# Antibody replacements at the surface of a Burkholderiales ATPase

The starting design was an antibody Fv modelled against a largely helical patch of an ATPase with chaperone activity from Burkholderiales, possibly a single domain of that protein.

Target sequence: MNDSITLPASFVSLYQPEGRTRPELPLREIAERHELCEDMAQMLAEPARALPLALGITEADVLERMHAVAGADDTGLSPAEATWVVRRLAELLGWPDPGA

Starting design: VH: EVQLVESGGGLVQPGGSLRLSCAASGFTLSDGNMNWVRQAPGKGLEWVGEIIYFRNKITTHYAESVKGRFTISRDDSKNSLYLQMNSLKTEDTAVYYCARGPRLGLGERDDPAYRFPWGQGTTVTVSS VL: DIVMTQTPLSLSVTPGQPASISCKSSQSDWALVMPLLLNWVLQKPGQSPQRLIYEASYRDSGVPDRFSGSGSGTDFTLKISRVEAEDVGVYYCMQLLGGLTFGQGTKLEIK

Predicted starting complex, target first:
Amino acid sequence: MNDSITLPASFVSLYQPEGRTRPELPLREIAERHELCEDMAQMLAEPARALPLALGITEADVLERMHAVAGADDTGLSPAEATWVVRRLAELLGWPDPGA
Amino acid sequence: EVQLVESGGGLVQPGGSLRLSCAASGFTLSDGNMNWVRQAPGKGLEWVGEIIYFRNKITTHYAESVKGRFTISRDDSKNSLYLQMNSLKTEDTAVYYCARGPRLGLGERDDPAYRFPWGQGTTVTVSS
Amino acid sequence: DIVMTQTPLSLSVTPGQPASISCKSSQSDWALVMPLLLNWVLQKPGQSPQRLIYEASYRDSGVPDRFSGSGSGTDFTLKISRVEAEDVGVYYCMQLLGGLTFGQGTKLEIK
Repeated sequence: MNDSITLPASFVSLYQPEGRTRPELPLREIAERHELCEDMAQMLAEPARALPLALGITEADVLERMHAVAGADDTGLSPAEATWVVRRLAELLGWPDPGA
Repeated sequence: EVQLVESGGGLVQPGGSLRLSCAASGFTLSDGNMNWVRQAPGKGLEWVGEIIYFRNKITTHYAESVKGRFTISRDDSKNSLYLQMNSLKTEDTAVYYCARGPRLGLGERDDPAYRFPWGQGTTVTVSS
Repeated sequence: DIVMTQTPLSLSVTPGQPASISCKSSQSDWALVMPLLLNWVLQKPGQSPQRLIYEASYRDSGVPDRFSGSGSGTDFTLKISRVEAEDVGVYYCMQLLGGLTFGQGTKLEIK
């Protein structure tokens, strides 16, 4: 079970309503969402690494397009989860964080 | 205004060599990737190869049909692209275009230089 | 080797009628991002090729809005809502993965 592994606070906070200290979901369910989002980021890494070359666009432009991919209705990700995926993707690629 | 002008085409015998040039104006070649594309008489478009400047490295890639025979290079001081064609075959007969692909690392989608400009083409005929 | 397959290879259309051209990529591994790489190019008689659509669905500058692109995964479509005489030529789908890979072309003619 991945619940023995420390989850990133940034991910857990996606399930904490403002002004509350407890997440809205059990930690096991958050861990399942984290695995889904991490898998998405990992799957997008190889394509995203190739896109600046293929499209002649910046890394920031690629991340904007990856946000649209992750946020598509059929991915089943919330807007907050899609944003997390793109920030994680930037980290995996060694690219500037789009949130900064 | 963005322009690409190919030159150096002509008649050559099988086994011969020819060097094509592509002069760019209105943009700097070092800002992106460049492609050679050919079109045999009555046929479709066929990619020949590319030269890419990315992260201070120049790399080239070629279609399998020309690999080992054709070499793409550029001269940034003349803002020009070249295609050296060796061991030419009759199936290399075509109009040869240079074309700018998407620019690497610039990211301005509305920039006129982001367009996909093509030259007018230069004709290569390989015949005995 | 990536193959772009176009259908049909030839179209004959009455002016004012719609036209539709399909393009299929053999590269399924990158289906999630393939729309970002997918372009449509037109070569009018006696002219150099020109881009019509980029990123599967965005019209290039100066392209009339009767042209539209769509698709996802490996299957893409170019539609012309009302064909005009100036639309004659050969249409190519093209993708940017590993260089420029063109479909076979679709020749559009007026009846």

All structures and binding effects here were predicted by computation, not measured. Residues are numbered sequentially along each chain, without an antibody numbering scheme.

In light-chain CDR-L1, Trp30 lay against target Glu46, Pro47 and Ala50, Leu32 against Met43 and Leu44, and Val33 against Pro47 and Met66. Light-chain Leu37 and Leu96 met target Leu55, while light-chain Leu36 and Glu55 met target Arg65, the glutamate forming a salt bridge.

Heavy-chain Ile52 and Phe54 covered target Leu53, with Phe54 also reaching Pro52. Heavy-chain Arg55 paired with target Glu59. In CDR-H3, Leu104 rested on target Gly56, and Arg109 sat near the similarly charged target Arg65.

## Design 1

Alanine in place of heavy-chain Leu104, with tryptophan in place of light-chain Glu55, was predicted to impair binding. No reliable pose emerged, but losing the packing on target Gly56 or the salt bridge to Arg65 could have been responsible.

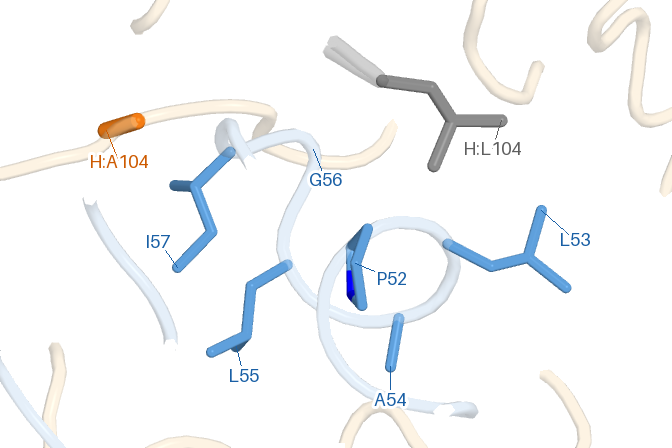
Alanine in place of heavy-chain Leu104, overlaid on the earlier pose near target Gly56, with the old side chain gray, the new orange and the target blue. These views use one predicted model apiece and draw its polar contacts as dashes; the text follows the consensus of the predictions, so the two can differ.

## Design 2

The calculation disfavored asparagine in place of heavy-chain Arg103 with glutamine in place of light-chain Leu36. The arginine had only grazed target Leu55, Gly56 and Ile57, whereas the leucine had packed against Arg65. A polar amide may have suited that packing less well, though the new pose was uncertain.

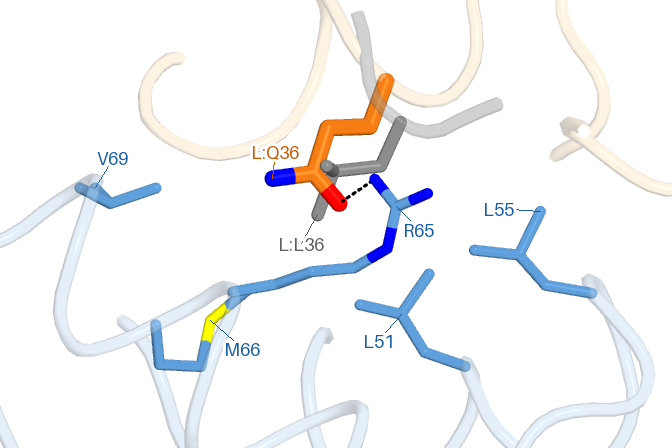
Glutamine in place of light-chain Leu36, near target Leu55, Arg65 and Met66.

## Design 3

Tryptophan and tyrosine in place of heavy-chain Arg55 and Arg103, plus glutamate in place of light-chain Leu37, were predicted to diminish binding sharply. The complex could not be modelled confidently. Plausible costs included removing the salt bridge to target Glu59 and putting a charge beside nonpolar target Leu55.

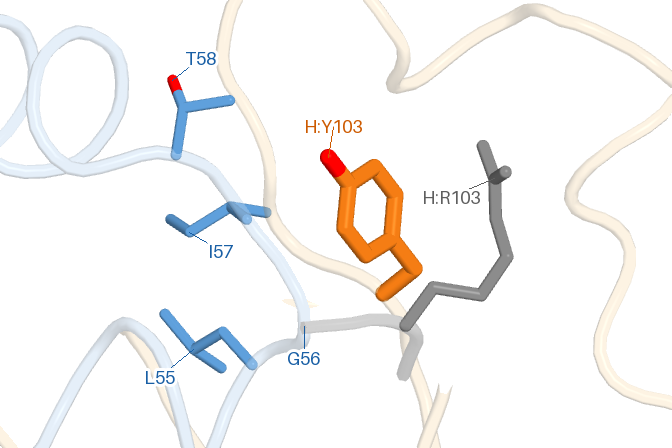
Tyrosine in place of heavy-chain Arg103, overlaid on the earlier pose near target Leu55 to Thr58.

## Design 4

Isoleucine in place of heavy-chain Pro102, with tryptophan in place of light-chain Glu55, was strongly disfavored. There was no dependable pose. Tryptophan could not supply the salt bridge to target Arg65, and the proline, which had only brushed target Leu55, may have shaped CDR-H3.

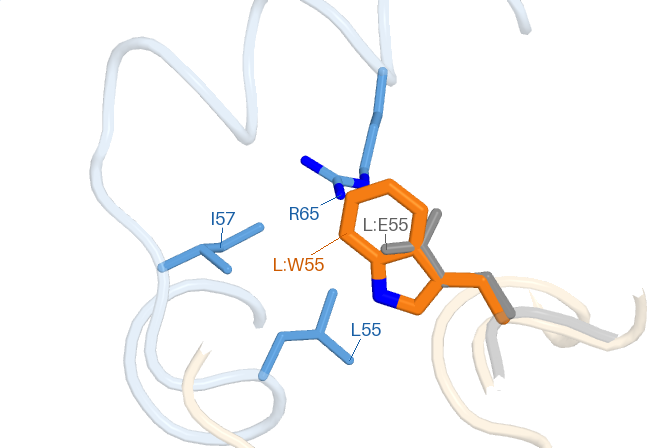
Tryptophan in place of light-chain Glu55, overlaid on the earlier pose near target Arg65.

## Design 5

Leucine in place of heavy-chain Arg103 and tryptophan in place of light-chain Leu37 were predicted to impair binding. The new leucine made no lasting contact. The tryptophan reached target Leu51 as well as Leu55, but light-chain Leu96 lost its packing on Leu55, suggesting that the larger ring crowded a neighbor.

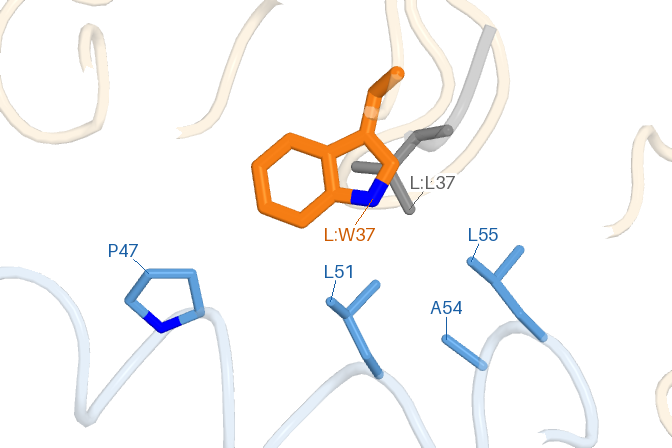
Tryptophan in place of light-chain Leu37, beside target Leu51 and Leu55.

## Design 6

Methionine and tryptophan in place of light-chain Trp30 and Glu55 diminished predicted binding. Methionine kept target Pro47 but lost Glu46 and Ala50. The new tryptophan lay against target Arg65 without a salt bridge, hinting that packing alone did not substitute for charge pairing.

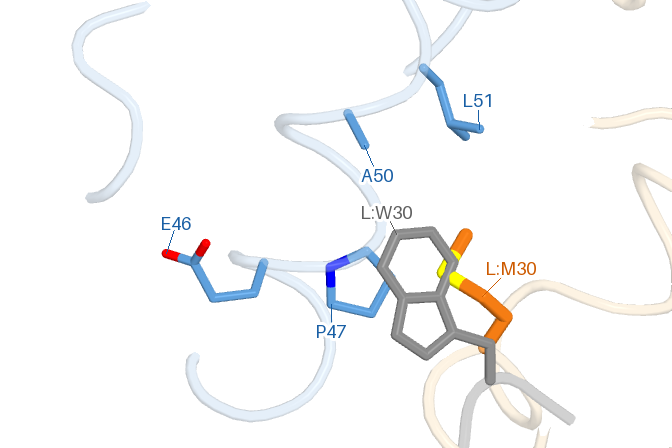
Methionine in place of light-chain Trp30, near target Glu46, Pro47 and Ala50.

## Design 7

Phenylalanine and tyrosine in place of light-chain Leu32 and Val33 were disfavored by the calculation. The aliphatic originals had fitted against target Met43, Leu44, Pro47 and Met66. Two rings may have been too bulky there, although no trustworthy pose showed this.

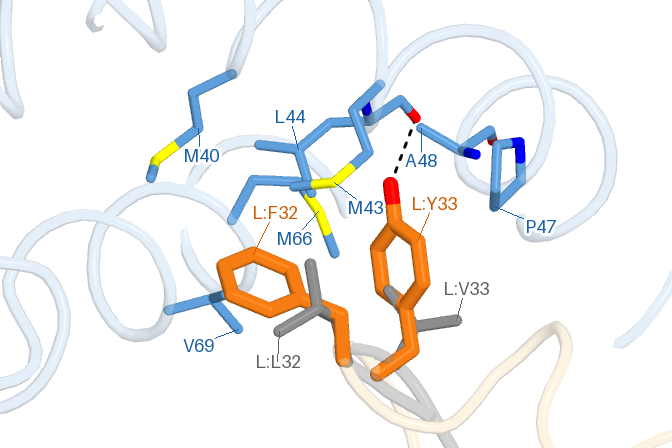
Phenylalanine and tyrosine in place of light-chain Leu32 and Val33, near target Met43, Leu44, Pro47 and Met66.

## Design 8

Glutamine in place of heavy-chain Leu106, with glycine in place of light-chain Leu32, was predicted to impair binding. The first replacement lost only a glancing contact with target Thr58. Glycine gave up the packing on target Met43 and Leu44 and merely skimmed Met43 and Val69, probably the greater cost.

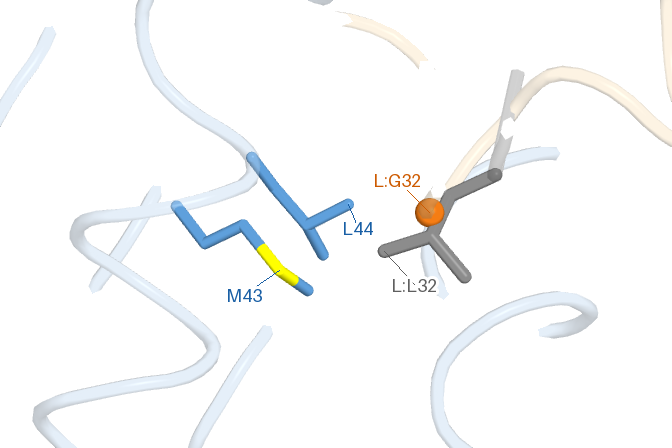
Glycine in place of light-chain Leu32, near target Met43 and Leu44.

## Design 9

Leucine and tyrosine in place of light-chain Trp30 and Leu96 left predicted binding about the same. Leucine retained only target Pro47, while tyrosine maintained the packing on Leu55. A new hydrogen bond from heavy-chain Asn33 to the backbone of target Ala54 may have offset any loss. Neither replacement was kept.

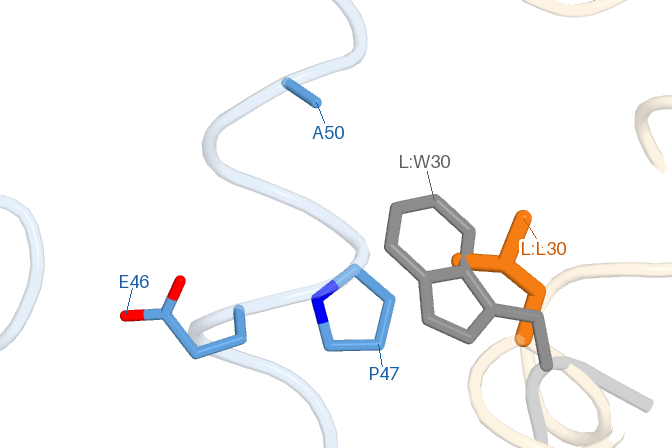
Leucine in place of light-chain Trp30, near target Glu46, Pro47 and Ala50.

## Design 10

The calculation was indifferent to asparagine and lysine in place of heavy-chain Arg55 and Gly107, combined with isoleucine in place of light-chain Leu96. The salt bridge to target Glu59 disappeared, suggesting it was dispensable. Lysine, like the glycine, found no steady partner, and isoleucine still met target Leu55. The working design was unchanged.

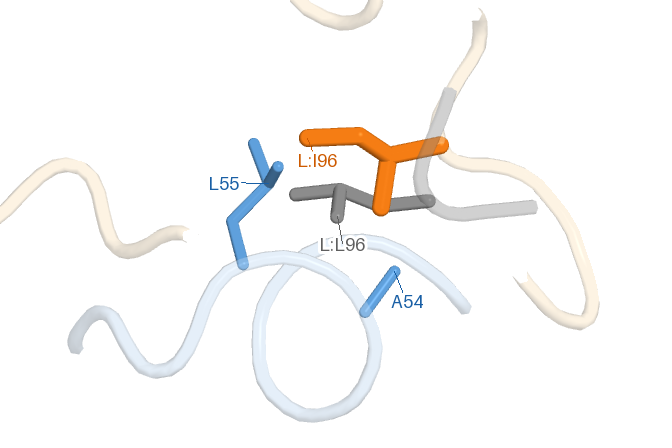
Isoleucine in place of light-chain Leu96, beside target Ala54 and Leu55.

## Design 11

Valine in place of heavy-chain Phe54 and tyrosine in place of light-chain Glu55 were predicted to impair binding severely. These removed the ring covering target Pro52 and Leu53 and the charge paired with Arg65. Either loss could have mattered, and the pose was unresolved.

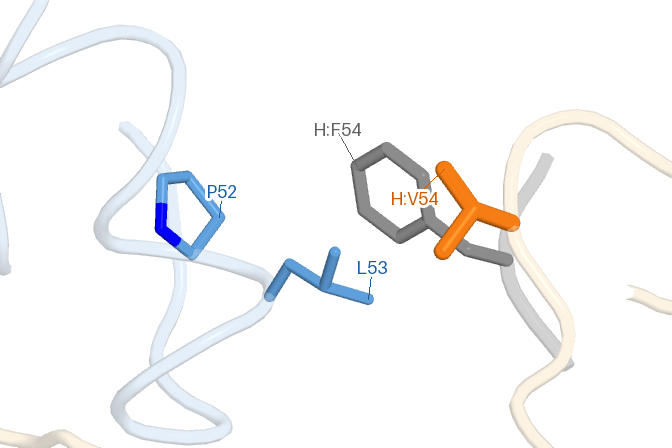
Valine in place of heavy-chain Phe54, overlaid on the earlier pose near target Pro52 and Leu53.

## Design 12

With leucine in place of both heavy-chain Gly107 and light-chain Trp30, predicted binding hardly changed. Position 107 still made no stable contact, and position 30 again kept only target Pro47, so the tryptophan's wider reach appeared nonessential. The pair was not retained.

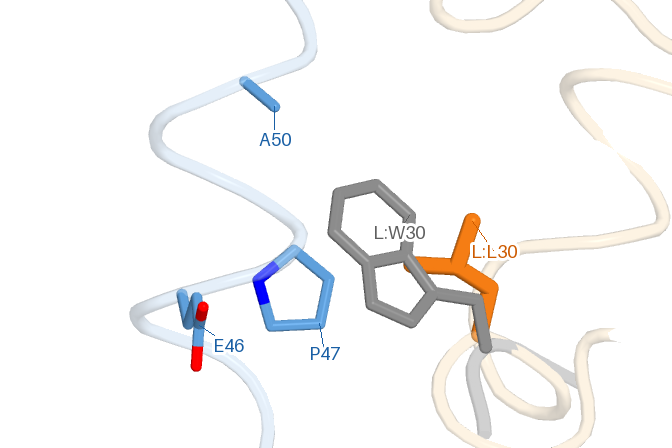
Leucine in place of light-chain Trp30, alongside target Glu46, Pro47 and Ala50.

## Design 13

Glutamine in place of heavy-chain Gly105, with serine in place of light-chain Leu36, was heavily disfavored. The antibody could not be placed with confidence. Serine was probably too small to reproduce the packing on target Arg65, and glutamine may have fitted poorly where glycine had skirted Gly56 and Ile57.

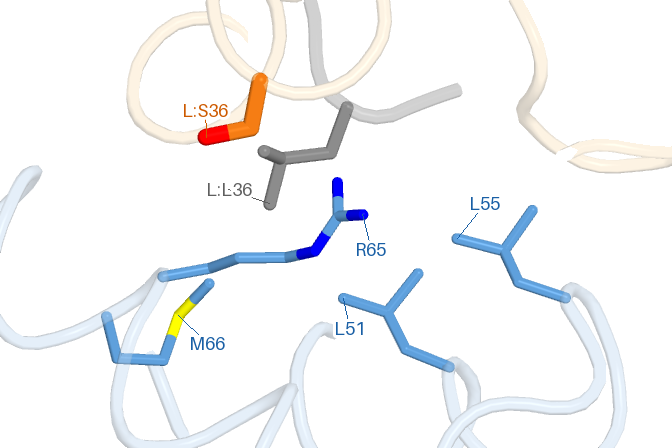
Serine in place of light-chain Leu36, near target Leu55 and Arg65.

## Design 14

Alanine in place of heavy-chain Gly105, with isoleucine in place of light-chain Leu96, was predicted to improve binding. Position 105, formerly just touching target Gly56 and Ile57, now made a backbone hydrogen bond to Arg65. Isoleucine preserved the contact with target Leu55, making the new bond a plausible explanation, though neither replacement was tested alone. This became the working design.

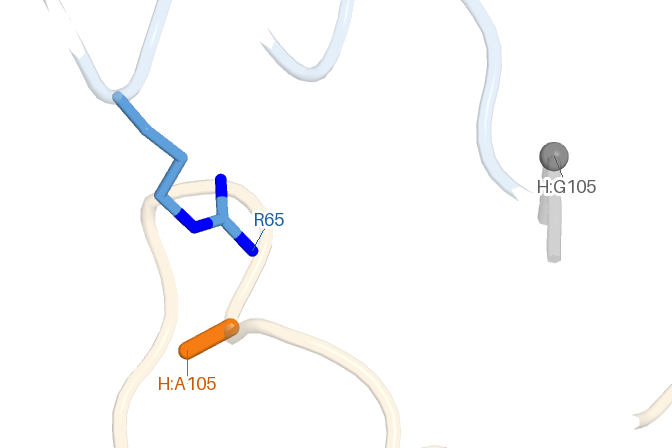
Alanine in place of heavy-chain Gly105 near target Arg65, with the old binder overlaid on the new pose.

## Design 15

Tyrosine in place of heavy-chain Glu108, with leucine back in place of light-chain Ile96, was predicted to boost binding. The replaced residues' contacts did not explain this: neither glutamate nor tyrosine steadily touched the target, and leucine only grazed Ala54 and Leu55, loosening isoleucine's contact with the latter.

Elsewhere, heavy-chain Arg103 gained packing on target Ala54 and a hydrogen bond to its backbone, light-chain Leu37 reached target Leu51, and heavy-chain Phe54 lost packing on target Gly56. The interface may have resettled. Both replacements were carried forward.

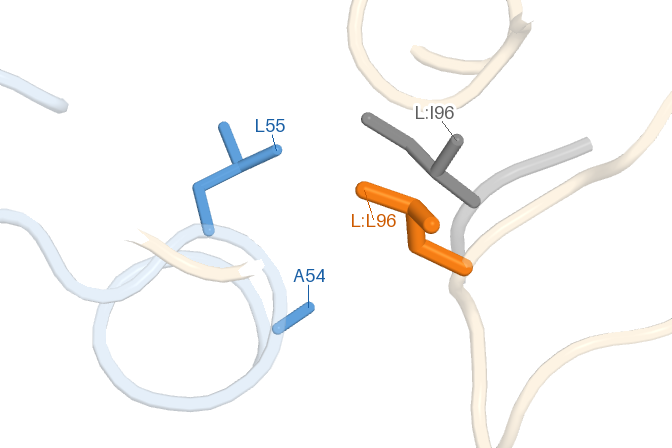
Leucine in place of light-chain Ile96, beside target Ala54 and Leu55.

## Design 16

Histidine, glycine and aspartate in place of heavy-chain Gly32, Ala105 and Gly107 were favored by the calculation. Position 32 remained without steady contact, and position 105, by now only brushing target Gly56, stayed marginal. Unlike the glycine before it, Asp107 engaged the target, packing on Asp61 and forming a salt bridge with Arg65. That pairing may have outweighed repulsion from target Asp61 and Glu64.

Heavy-chain Tyr108 and Arg109 also settled against target Ile57 and Arg65, respectively, while heavy-chain Arg103 released Ala54. All three replacements entered the working design.

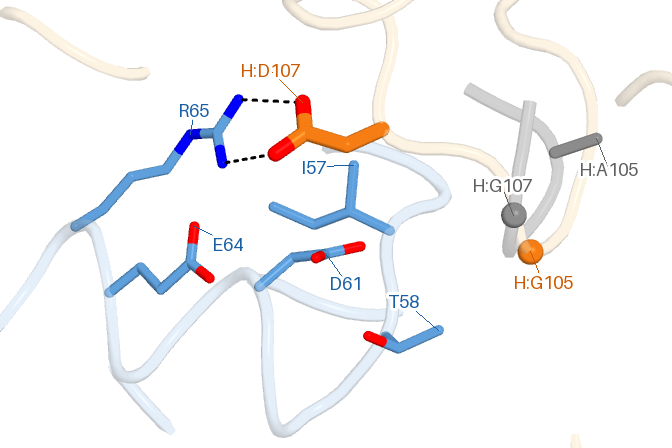
Glycine and aspartate in place of heavy-chain Ala105 and Gly107 near target Asp61, Glu64 and Arg65, with the old binder overlaid on the new pose.

## Design 17

Isoleucine, aspartate and glutamine in place of heavy-chain Leu29, Asn56 and Arg103 had little effect on predicted binding. The first two positions lacked steady contacts before and after, and the third continued to graze target Gly56, consistent with peripheral roles. None was kept.

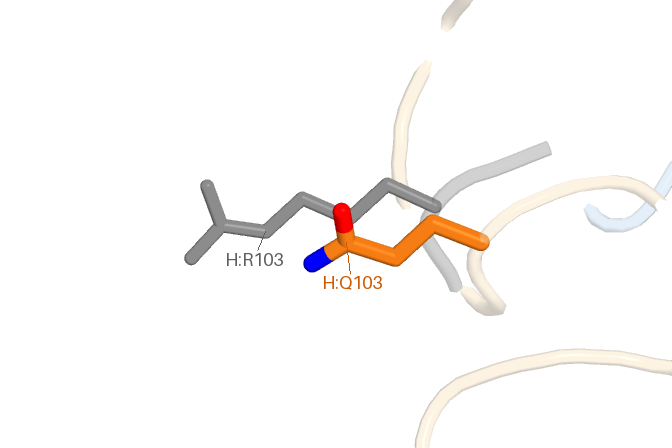
Glutamine in place of heavy-chain Arg103, with no target residue close enough to draw.

## Design 18

Isoleucine in place of both heavy-chain Leu106 and Asp107 was predicted to diminish binding greatly. Position 106 remained marginal. Ile107 packed against target Gly56 and Ile57, but the salt bridge was gone, as was the packing of heavy-chain Tyr108 on Ile57 and Arg109 on Arg65. The new nonpolar contact apparently could not repay those losses.

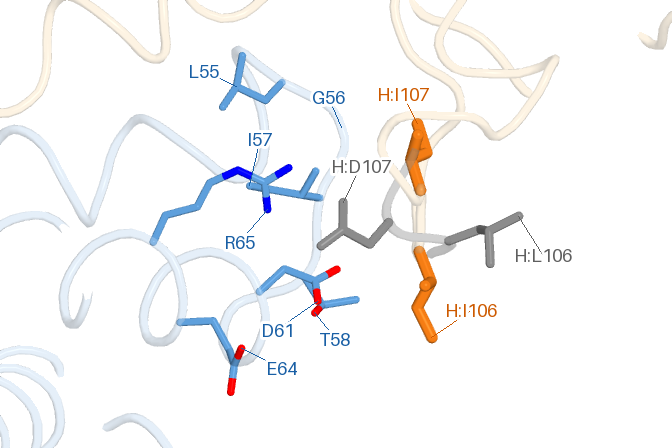
Isoleucine in place of heavy-chain Leu106 and Asp107, near target Gly56, Ile57, Asp61 and Arg65.

## What the target wants from a binder

Design 16 was the best overall, with predicted binding far better than at the start. Its net changes were heavy-chain His32, Asp107 and Tyr108, and in its confidently modelled interface Tyr108 lay against target Leu55 and Ile57.

Final design: VH: EVQLVESGGGLVQPGGSLRLSCAASGFTLSDHNMNWVRQAPGKGLEWVGEIIYFRNKITTHYAESVKGRFTISRDDSKNSLYLQMNSLKTEDTAVYYCARGPRLGLDYRDDPAYRFPWGQGTTVTVSS VL: DIVMTQTPLSLSVTPGQPASISCKSSQSDWALVMPLLLNWVLQKPGQSPQRLIYEASYRDSGVPDRFSGSGSGTDFTLKISRVEAEDVGVYYCMQLLGGLTFGQGTKLEIK

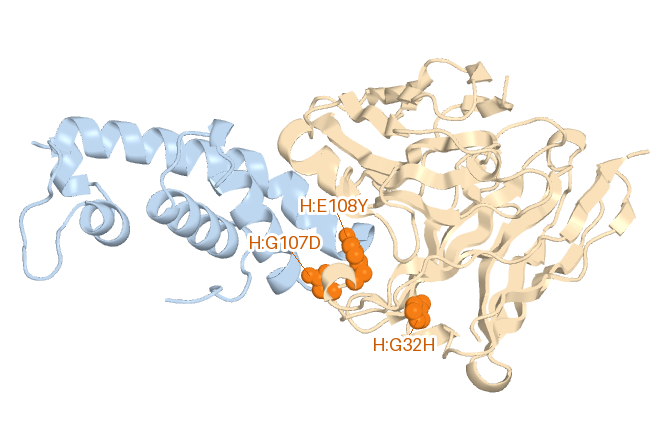
The final complex, with the target pale blue, the binder pale orange and side chains differing from the start as orange spheres.

The predictions favored surrounding target Arg65 with carboxylates, at light-chain 55 and heavy-chain 107, and with leucine at light-chain 36. They also favored moderately sized aliphatic side chains at light-chain 32, 33 and 37 against the nonpolar helical surface. Heavy-chain Ile52 and the aromatic Phe54 and Tyr108 completed the cover from target Pro52 to Ile57. Light-chain 30 and 96 tolerated some other hydrophobic residues, and heavy-chain 55 and 103 did not appear to need arginine.

Because replacements came in groups, these preferences remain inferences. On that basis, the predictions favored avoiding the loss of either carboxylate, polar residues at light-chain 36 or 37, bulky rings at light-chain 32, 33 or 37, and much smaller residues at light-chain 32 or heavy-chain 54.